Client: The target is a curlin-associated protein from Pseudomonas, possibly just one domain of it: MRNARRPRWMGLAAALLLSSALGSHAADLVPEARYAGIAPAGSRVDLSQIGTNNRATVDQSGTRQRLVQVQSGTANIASISQSGNYNAATAQQSGYGNVLDLTQSGYNNQAAVVQAGTANQANVVQSGAYNQAYVGQYGQGNQANVSQNGFGGTVIVNQYGNNMNATVTQQ

The starting minibinder is: MEDYIELVVKGEDNILQILILDLKSGNIFSLKYEDKKLKFKSKEKEEVIEDPKDGLYPFKVNGKTYYVKFKIQ

This is the structural model for those sequences.
């Protein structure tokens, strides 16, 4: 037994970084790539990638973090970082070239992001506790920036259409 | 309060909806851009700005003023 050899679920961030990034192969066209597991200290990632050249970077630290992530289509990029405790995220990207940056730090923050379309960008930062964020982008070229740094706030942003920018900071 | 809301919209078929719960004050309010109207709504009132221009729009809920920076491209 190697000290570098952990159960597959304990090395989630490293395994997820390699799944779609090597995808110049025909295997990028398979309907679904999945990774699900329980990381150290009760954290969980459920990742599904369908299509070509989708990229997911997941970094979980602390305890009992939860992530459900689905990328479907082409060239969708997600970078998700969870630190602290009991943070939960759901991310769904459908279409082409959507970009998500999601950072949760602190305690029991919840985020859900849906990007459906082309070249939508979402940046969600939650620090603090019990914050809830929802971002829905449906169309092309929309930008959403949500920052929550307080206690118990809720922000919902929905964009239907094209080339909109919404920035919400709640403290 | 350091809360900040900025909206940039383009074209007349776009819909933007934001809902805010501000737990420090207990206020709940929403704003929506649709059909060339910018609507601000709380439990007790609704304000509608037709054909809004670029600017900073105040909206008062229970004595607290929220500011929304709005731009149309």
């Amino acid at each position: 037994m190697r000290n570098a050899r952990r159960p597959r679920w304990m090395g989630l961030a490293a395994a997820l970084l390699l799944s779609s990034a090597l995808g110049s192969h025909a295997a990028d066209l398979v309907p679904e790539a999945r990774y699900a597991g329980i990381a150290p200290a009760g954290s969980r990632v459920d990742l599904s990638q369908i299509g070509t050249n989708n990229r997911a970077t997941v970094d979980q630290s602390g305890t009992r973090q939860r992530l459900v992530q689905v990328q479907s289509g082409t060239a969708n990029i997600a970078s998700i970082s969870q630190s602290g405790n009991y943070n939960a995220a759901t991310a769904q990207q459908s279409g082409y070239g959507n970009v998500l940056d999601l950072t949760q730090s602190g305690y029991n923050n919840q985020a859900a992001v849906v990007q459906a379309g082309t070249a939508n960008q979402a940046n969600v930062v939650q620090s603090g506790a019990y914050n809830q964020a929802y971002v829905g982008q449906y169309g092309q070229g929309n930008q959403a920036n949500v920052s929550q740094n307080g206690f118990g706030g809720t922000v919902i942003v929905n964009q239907y259409g094209n080339n909109m920018n919404a920035t919400v900071t709640q403290q | 309060m350091e809360d900040y809301i900025e909206l940039v919209v383009k074209g007349e078929d776009n819909i933007l909806q934001i809902l805010i719960l501000d737990l420090k004050s207990g206020n709940i309010f929403s704003l929506k851009y649709e059909d060339k109207k910018l609507k601000f709504k709380s439990k007790e009132k609704e304000e509608v700005i037709e054909d809004p221009k670029d600017g900073l729009y105040p909206f008062k809920v229970n004595g607290k003023t929220y500011y929304v920076k709005f731009k149309i491209q």

Where do they meet?

Consultant: At target residues 151 to 171, two strands and their adjoining loops; lower numbers here always belong to the binder. The binder's first strand forms backbone hydrogen bonds along Asn165 to Thr169, and its second along Thr154 to Tyr160. All structures and outcomes here are computed, and none is measured. Each variant is compared with the template, the best design so far.

Client: What about Asp13→Asn? This loop aspartate only grazes the target's Tyr160.

Consultant: It is predicted to strengthen binding, and it becomes the template. Asn13 still only grazes Tyr160, while the binder's Leu16 gains contact with Gln159. Removing the charge may help the loop settle.

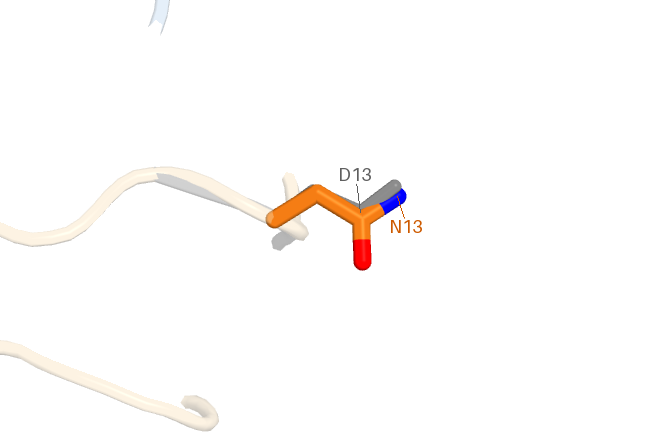
Asp13→Asn, with the old side chain gray and the new one orange; target residues, blue in close-ups, are too distant to appear here. Only one of the repeated predictions is pictured each time, with dashes for its possible hydrogen bonds; the text goes by what most predictions agree on, which may be fewer bonds.

Client: And Lys10→Pro, Gln17→Glu and Ile18→Val together? Loop residue Lys10 brushes Asn162 and Asn163. In the second strand, Gln17 pairs its backbone with Asn158, and Ile18 rests against Val157 and Val168.

Consultant: This variant is predicted to bind much more tightly, so all three carry forward. Pro10 sits against Asn163 and Met164, Glu17 keeps the backbone bond, and Val18 retains Val157. Both Val18 and the binder's Ile5 are now clear of Val168. Proline may stiffen the loop in a useful shape, but no single mutation can be credited.

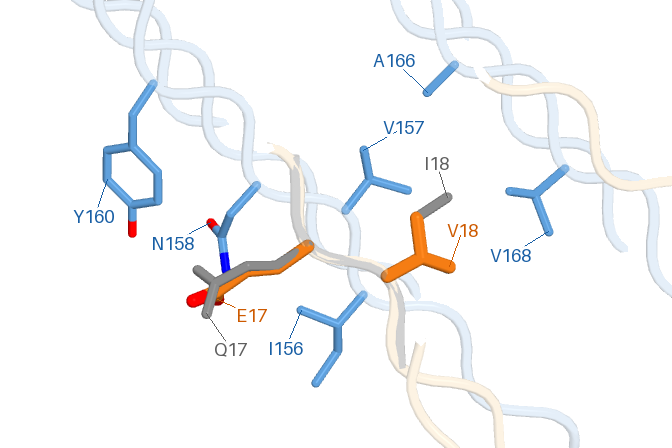
Gln17→Glu and Ile18→Val, with target residues including Val157, Asn158 and Val168.

Client: What does Ile15→His do? In the second strand, Ile15 lies against Tyr160 and bonds to its backbone.

Consultant: It is predicted to weaken binding sharply, and no reliable bound arrangement emerges. Isoleucine favors strands and offers the tyrosine ring a nonpolar surface; the more polar histidine probably does both less well.

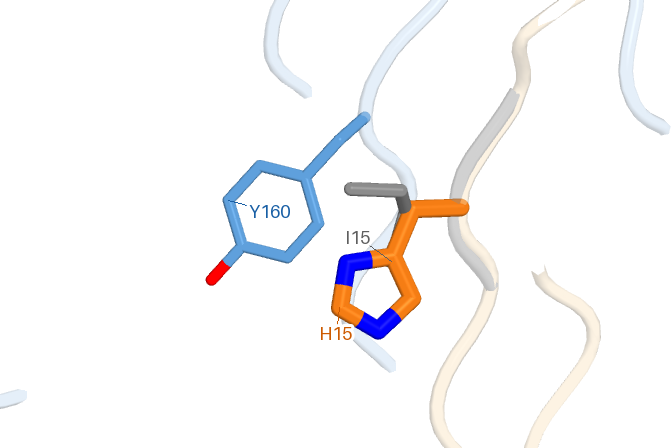
Ile15→His beside the target's Tyr160.

Client: How about Leu23→Gly, in the loop that leans on Phe151 and Gly152?

Consultant: The variant is expected to be a stronger binder and becomes the template. Gly23 only skims Phe151, Gly152 and Gly153, but Ile5 regains Val168 and the binder's Ile20 engages Val155. A smaller, more flexible residue may let both strands seat better.

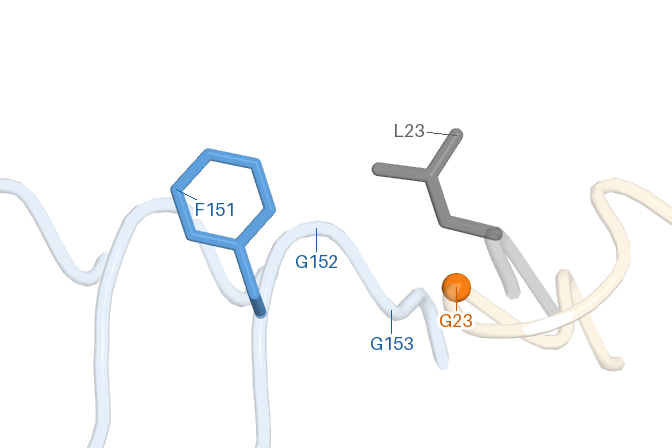
Leu23→Gly near the target's Phe151, Gly152 and Gly153.

Client: Consider Met1→Val, Glu17→Phe and Leu19→Asp. Met1 touches Gln171, Glu17 pairs with Asn158, and Leu19 meets Ile156 through both backbone and side chain.

Consultant: Together they are predicted to bind far worse, with no dependable placement on the target. Asp19 is a plausible cause, since it suits strands poorly and would put a charge against nonpolar Ile156, but it isn't tested alone.

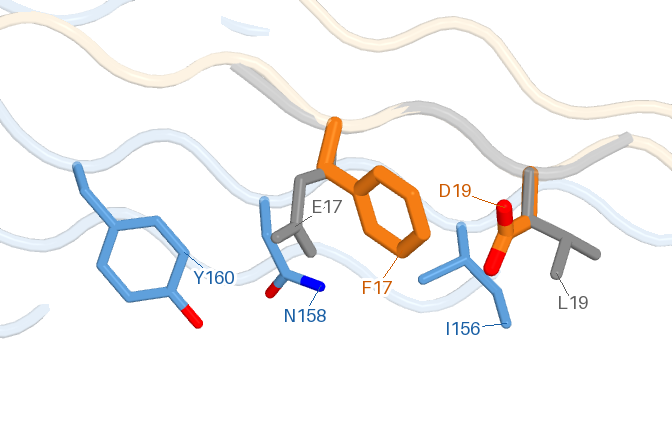
Glu17→Phe and Leu19→Asp, with the target's Ile156, Asn158 and Tyr160.

Client: And Val9→Met? That first-strand valine contacts Met164.

Consultant: Expect a large drop in predicted affinity. Met9 still touches Met164, and the binder's Tyr4 even adds Thr169, so the contacts don't explain it. Perhaps compact, branched valine holds the strand's shape better than flexible methionine.

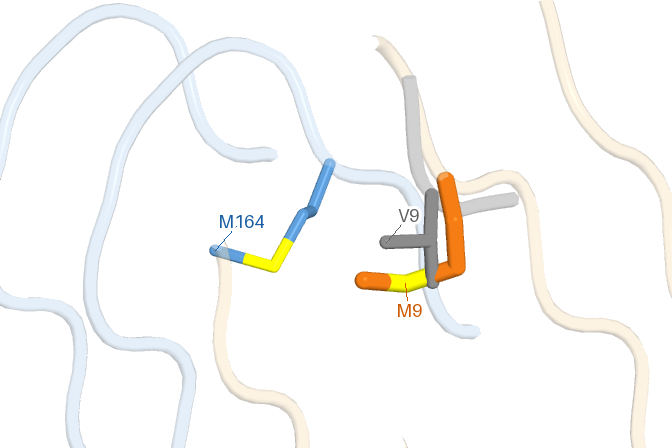
Val9→Met next to the target's Met164.

Client: What of Met1→Tyr, Glu2→Asn and Asp22→Gln? Met1 rests on Gln171, Glu2 brushes Thr169 and Gln171, and Asp22, in the second strand, just reaches Gln170.

Consultant: This is expected to be a much weaker binder, and its position on the target is uncertain. Two negative charges disappear near the target's chain end, but those modest contacts don't reveal which mutation matters.

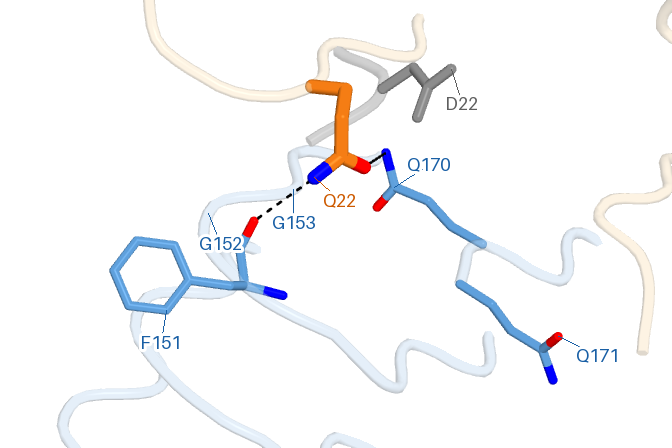
Asp22→Gln, with target residues including Phe151, Gln170 and Gln171.

Client: How does Glu6→Arg fare? Glu6 makes a first-strand backbone bond with Thr167.

Consultant: Predicted binding is about the same, so the template stays. Arg6 keeps the bond, which likely explains why reversing the side chain's charge matters so little.

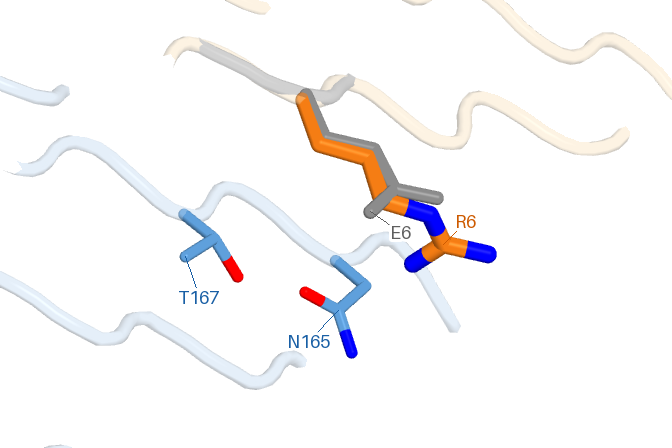
Glu6→Arg alongside the target's Asn165 and Thr167.

Client: And next door, Leu7→Phe, where leucine sits against Ala166?

Consultant: No real change in affinity is predicted, and it isn't adopted. Phe7 reaches both Ala166 and Val168, and Glu17 picks up Tyr160. There seems to be room for a larger nonpolar group, but extra contacts bring no clear benefit.

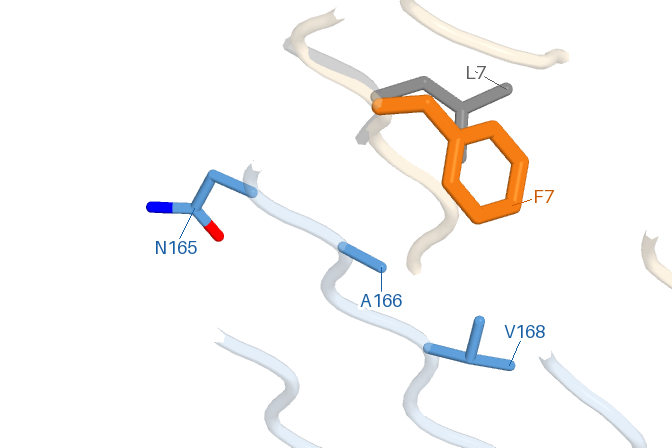
Leu7→Phe, with the target's Asn165, Ala166 and Val168.

Client: What happens with Leu16→Glu? From the second strand, Leu16 contacts Gln159 and Ala166.

Consultant: It is expected to reduce affinity greatly, and the complex can't be modelled with confidence. Leucine bridges the two target strands, and a carboxylate there would probably be shielded from water with no opposite charge to compensate.

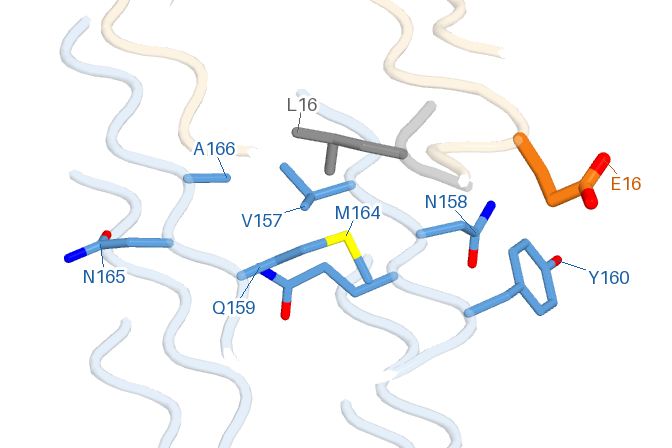
Leu16→Glu laid onto the template's pose, with target residues including Val157, Gln159 and Ala166.

Client: Take Glu2→Arg, Leu19→Tyr and Leu21→Phe. Glu2 grazes Thr169 and Gln171, and Leu19 pairs with and lies against Ile156. Leu21 does likewise with Thr154, and its backbone also bonds to Gln170.

Consultant: The combination is predicted to bind about as well as the template, which remains. The backbone bonds survive, Tyr19 adds Thr154, and Phe21 spreads over Gly152 and Gly153. Arg2 stays peripheral, and the binder's Asp3 loses contact with Gln170. The rings apparently fit, though gains and losses could be cancelling.

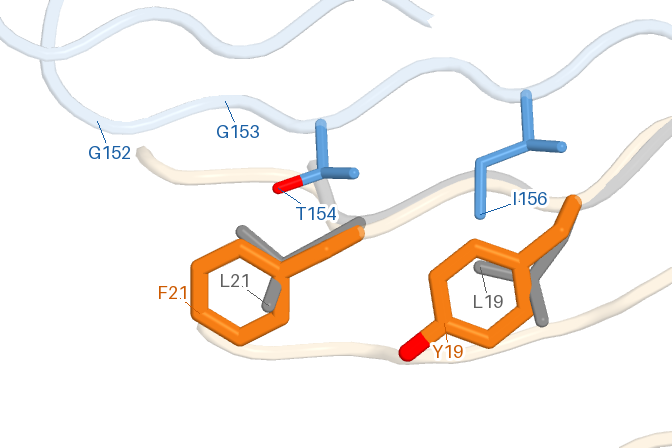
Leu21→Phe and Leu19→Tyr, with the target's Gly152, Gly153, Thr154 and Ile156.

Client: What about Glu2→Tyr, Glu6→Asn and Glu17→Ala? Glu2 has those faint contacts, while Glu6 and Glu17 pair with Thr167 and Asn158.

Consultant: This variant is predicted to bind much more weakly. Tyr2 has no consistent target contact, but both backbone bonds remain, so the contacts offer little explanation. Asparagine and alanine are poor strand formers, which might destabilize the binder, though neither is isolated.

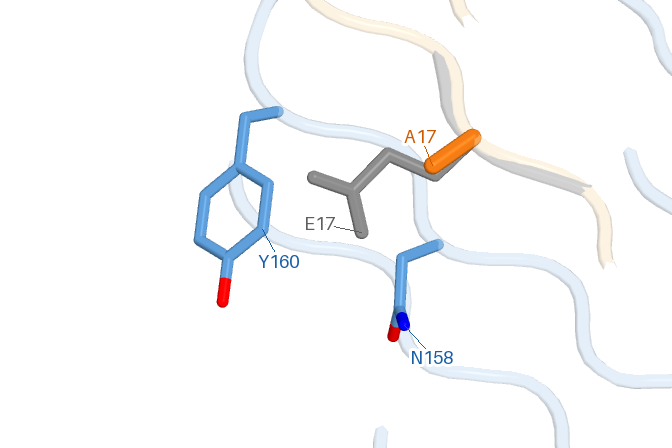
Glu17→Ala near the target's Asn158 and Tyr160.

Client: And Leu21→Ile, at the residue that lies on Thr154 and bonds to it and Gln170?

Consultant: Predicted affinity holds level, leaving the template in place. Ile21 keeps all those interactions. As with phenylalanine, the backbone bonds seem to accommodate a different nonpolar shape.

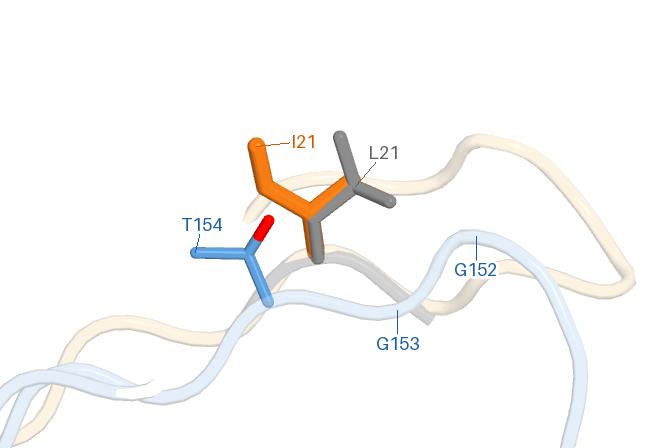
Leu21→Ile beside the target's Gly152, Gly153 and Thr154.

Client: How about Tyr4→Phe? In the first strand, Tyr4 covers Thr167 and pairs its backbone with Thr169.

Consultant: Binding is expected to be essentially unchanged, so Tyr4 stays. Phe4 preserves both interactions and also rests against Thr169, suggesting the hydroxyl contributes little.

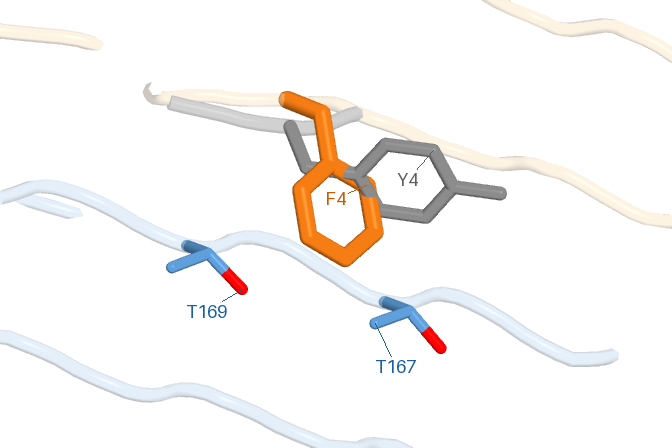
Tyr4→Phe, with the target's Thr167 and Thr169.

Client: What does Glu2→Arg do alone, given Glu2's light touch on Thr169 and Gln171?

Consultant: It makes little difference to predicted binding and isn't kept. Arg2 grazes the same residues, and Asp3 again loses contact with Gln170. This loop position appears to accept either charge.

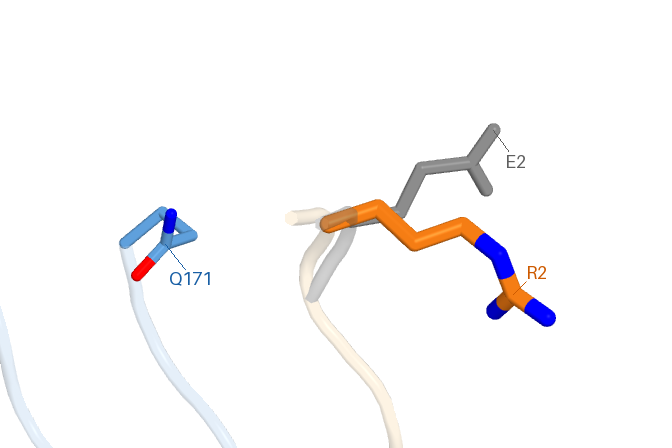
Glu2→Arg near the target's Gln171.

Client: And Met1→Asn, Leu7→Tyr and Leu19→Tyr? The old residues contact Gln171, Ala166 and Ile156, respectively.

Consultant: They are predicted to weaken binding substantially. Asn1 finds no lasting partner, Tyr7 leaves Ala166 and merely brushes Asn165, and Tyr4 loses Thr167. Tyr19 makes the same contacts as when it was tolerated. Since phenylalanine fits at position 7, Tyr7's hydroxyl is a suspect, but Asn1 may contribute.

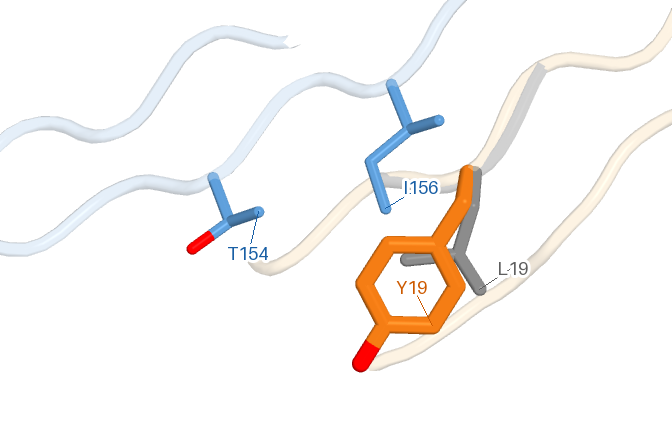
Leu19→Tyr, with the target's Thr154 and Ile156.

Client: What about Leu7→His alone, replacing the leucine against Ala166?

Consultant: It is predicted to bind far worse. His7 only skims Asn165 through Val168, and Tyr4 again loses Thr167. Considering leucine, phenylalanine, tyrosine and histidine together, polar groups here probably disturb how the first strand seats.

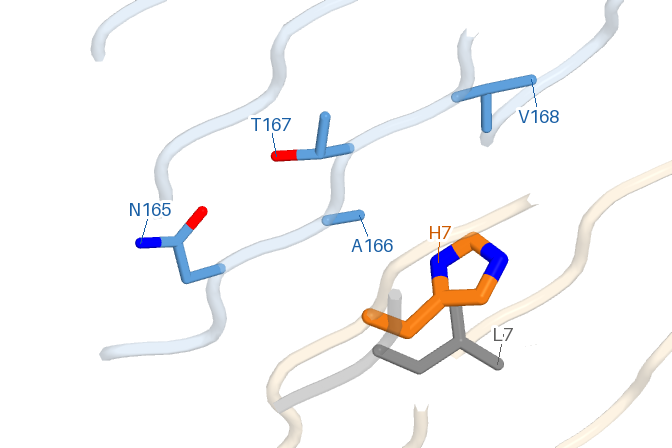
Leu7→His, with the target's Asn165, Ala166, Thr167 and Val168.

Client: Which design comes out best?

Consultant: The template carrying Lys10→Pro, Asp13→Asn, Gln17→Glu, Ile18→Val and Leu23→Gly. It is predicted to bind much more tightly than the starting design, with a confidently modelled interface. Its sequence is: MEDYIELVVPGENNILEVLILDGKSGNIFSLKYEDKKLKFKSKEKEEVIEDPKDGLYPFKVNGKTYYVKFKIQ

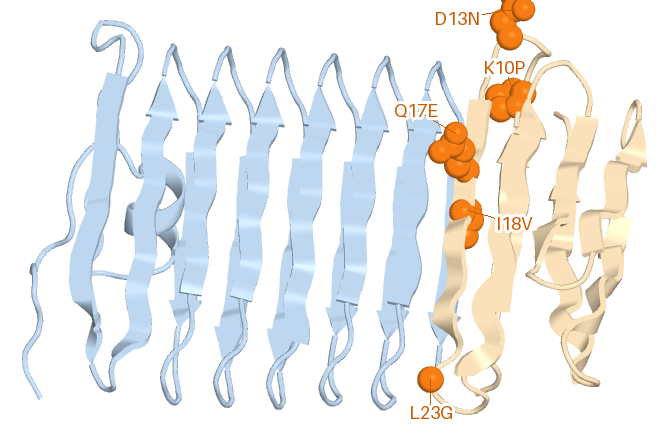
The final complex, with the target pale blue, the binder pale orange, and side chains that differ from the start as orange spheres.

Client: So what does this target want from a binder?

Consultant: The predictions favor two strands that pair with its backbone: binder positions 4, 6 and 8 with Thr169, Thr167 and Asn165, and positions 15, 17, 19 and 21 with Tyr160, Asn158, Ile156 and Thr154.

They favor nonpolar side chains at key contacts: leucine or phenylalanine at 7 against Ala166, valine at 9 against Met164, isoleucine at 15 against Tyr160, and leucine at 16 between Gln159 and Ala166. Asparagine at 13 and glycine at 23 each help, while Pro10, Glu17 and Val18 are supported only as a set.

There is latitude for either charge at 2 or 6, either tyrosine or phenylalanine at 4, and several nonpolar shapes at 21. The predictions argue against histidine at 7 or 15, methionine at 9 and glutamate at 16, and less certainly against tyrosine at 7 and aspartate at 19. Added bulk and extra contacts alone bring no predicted gain.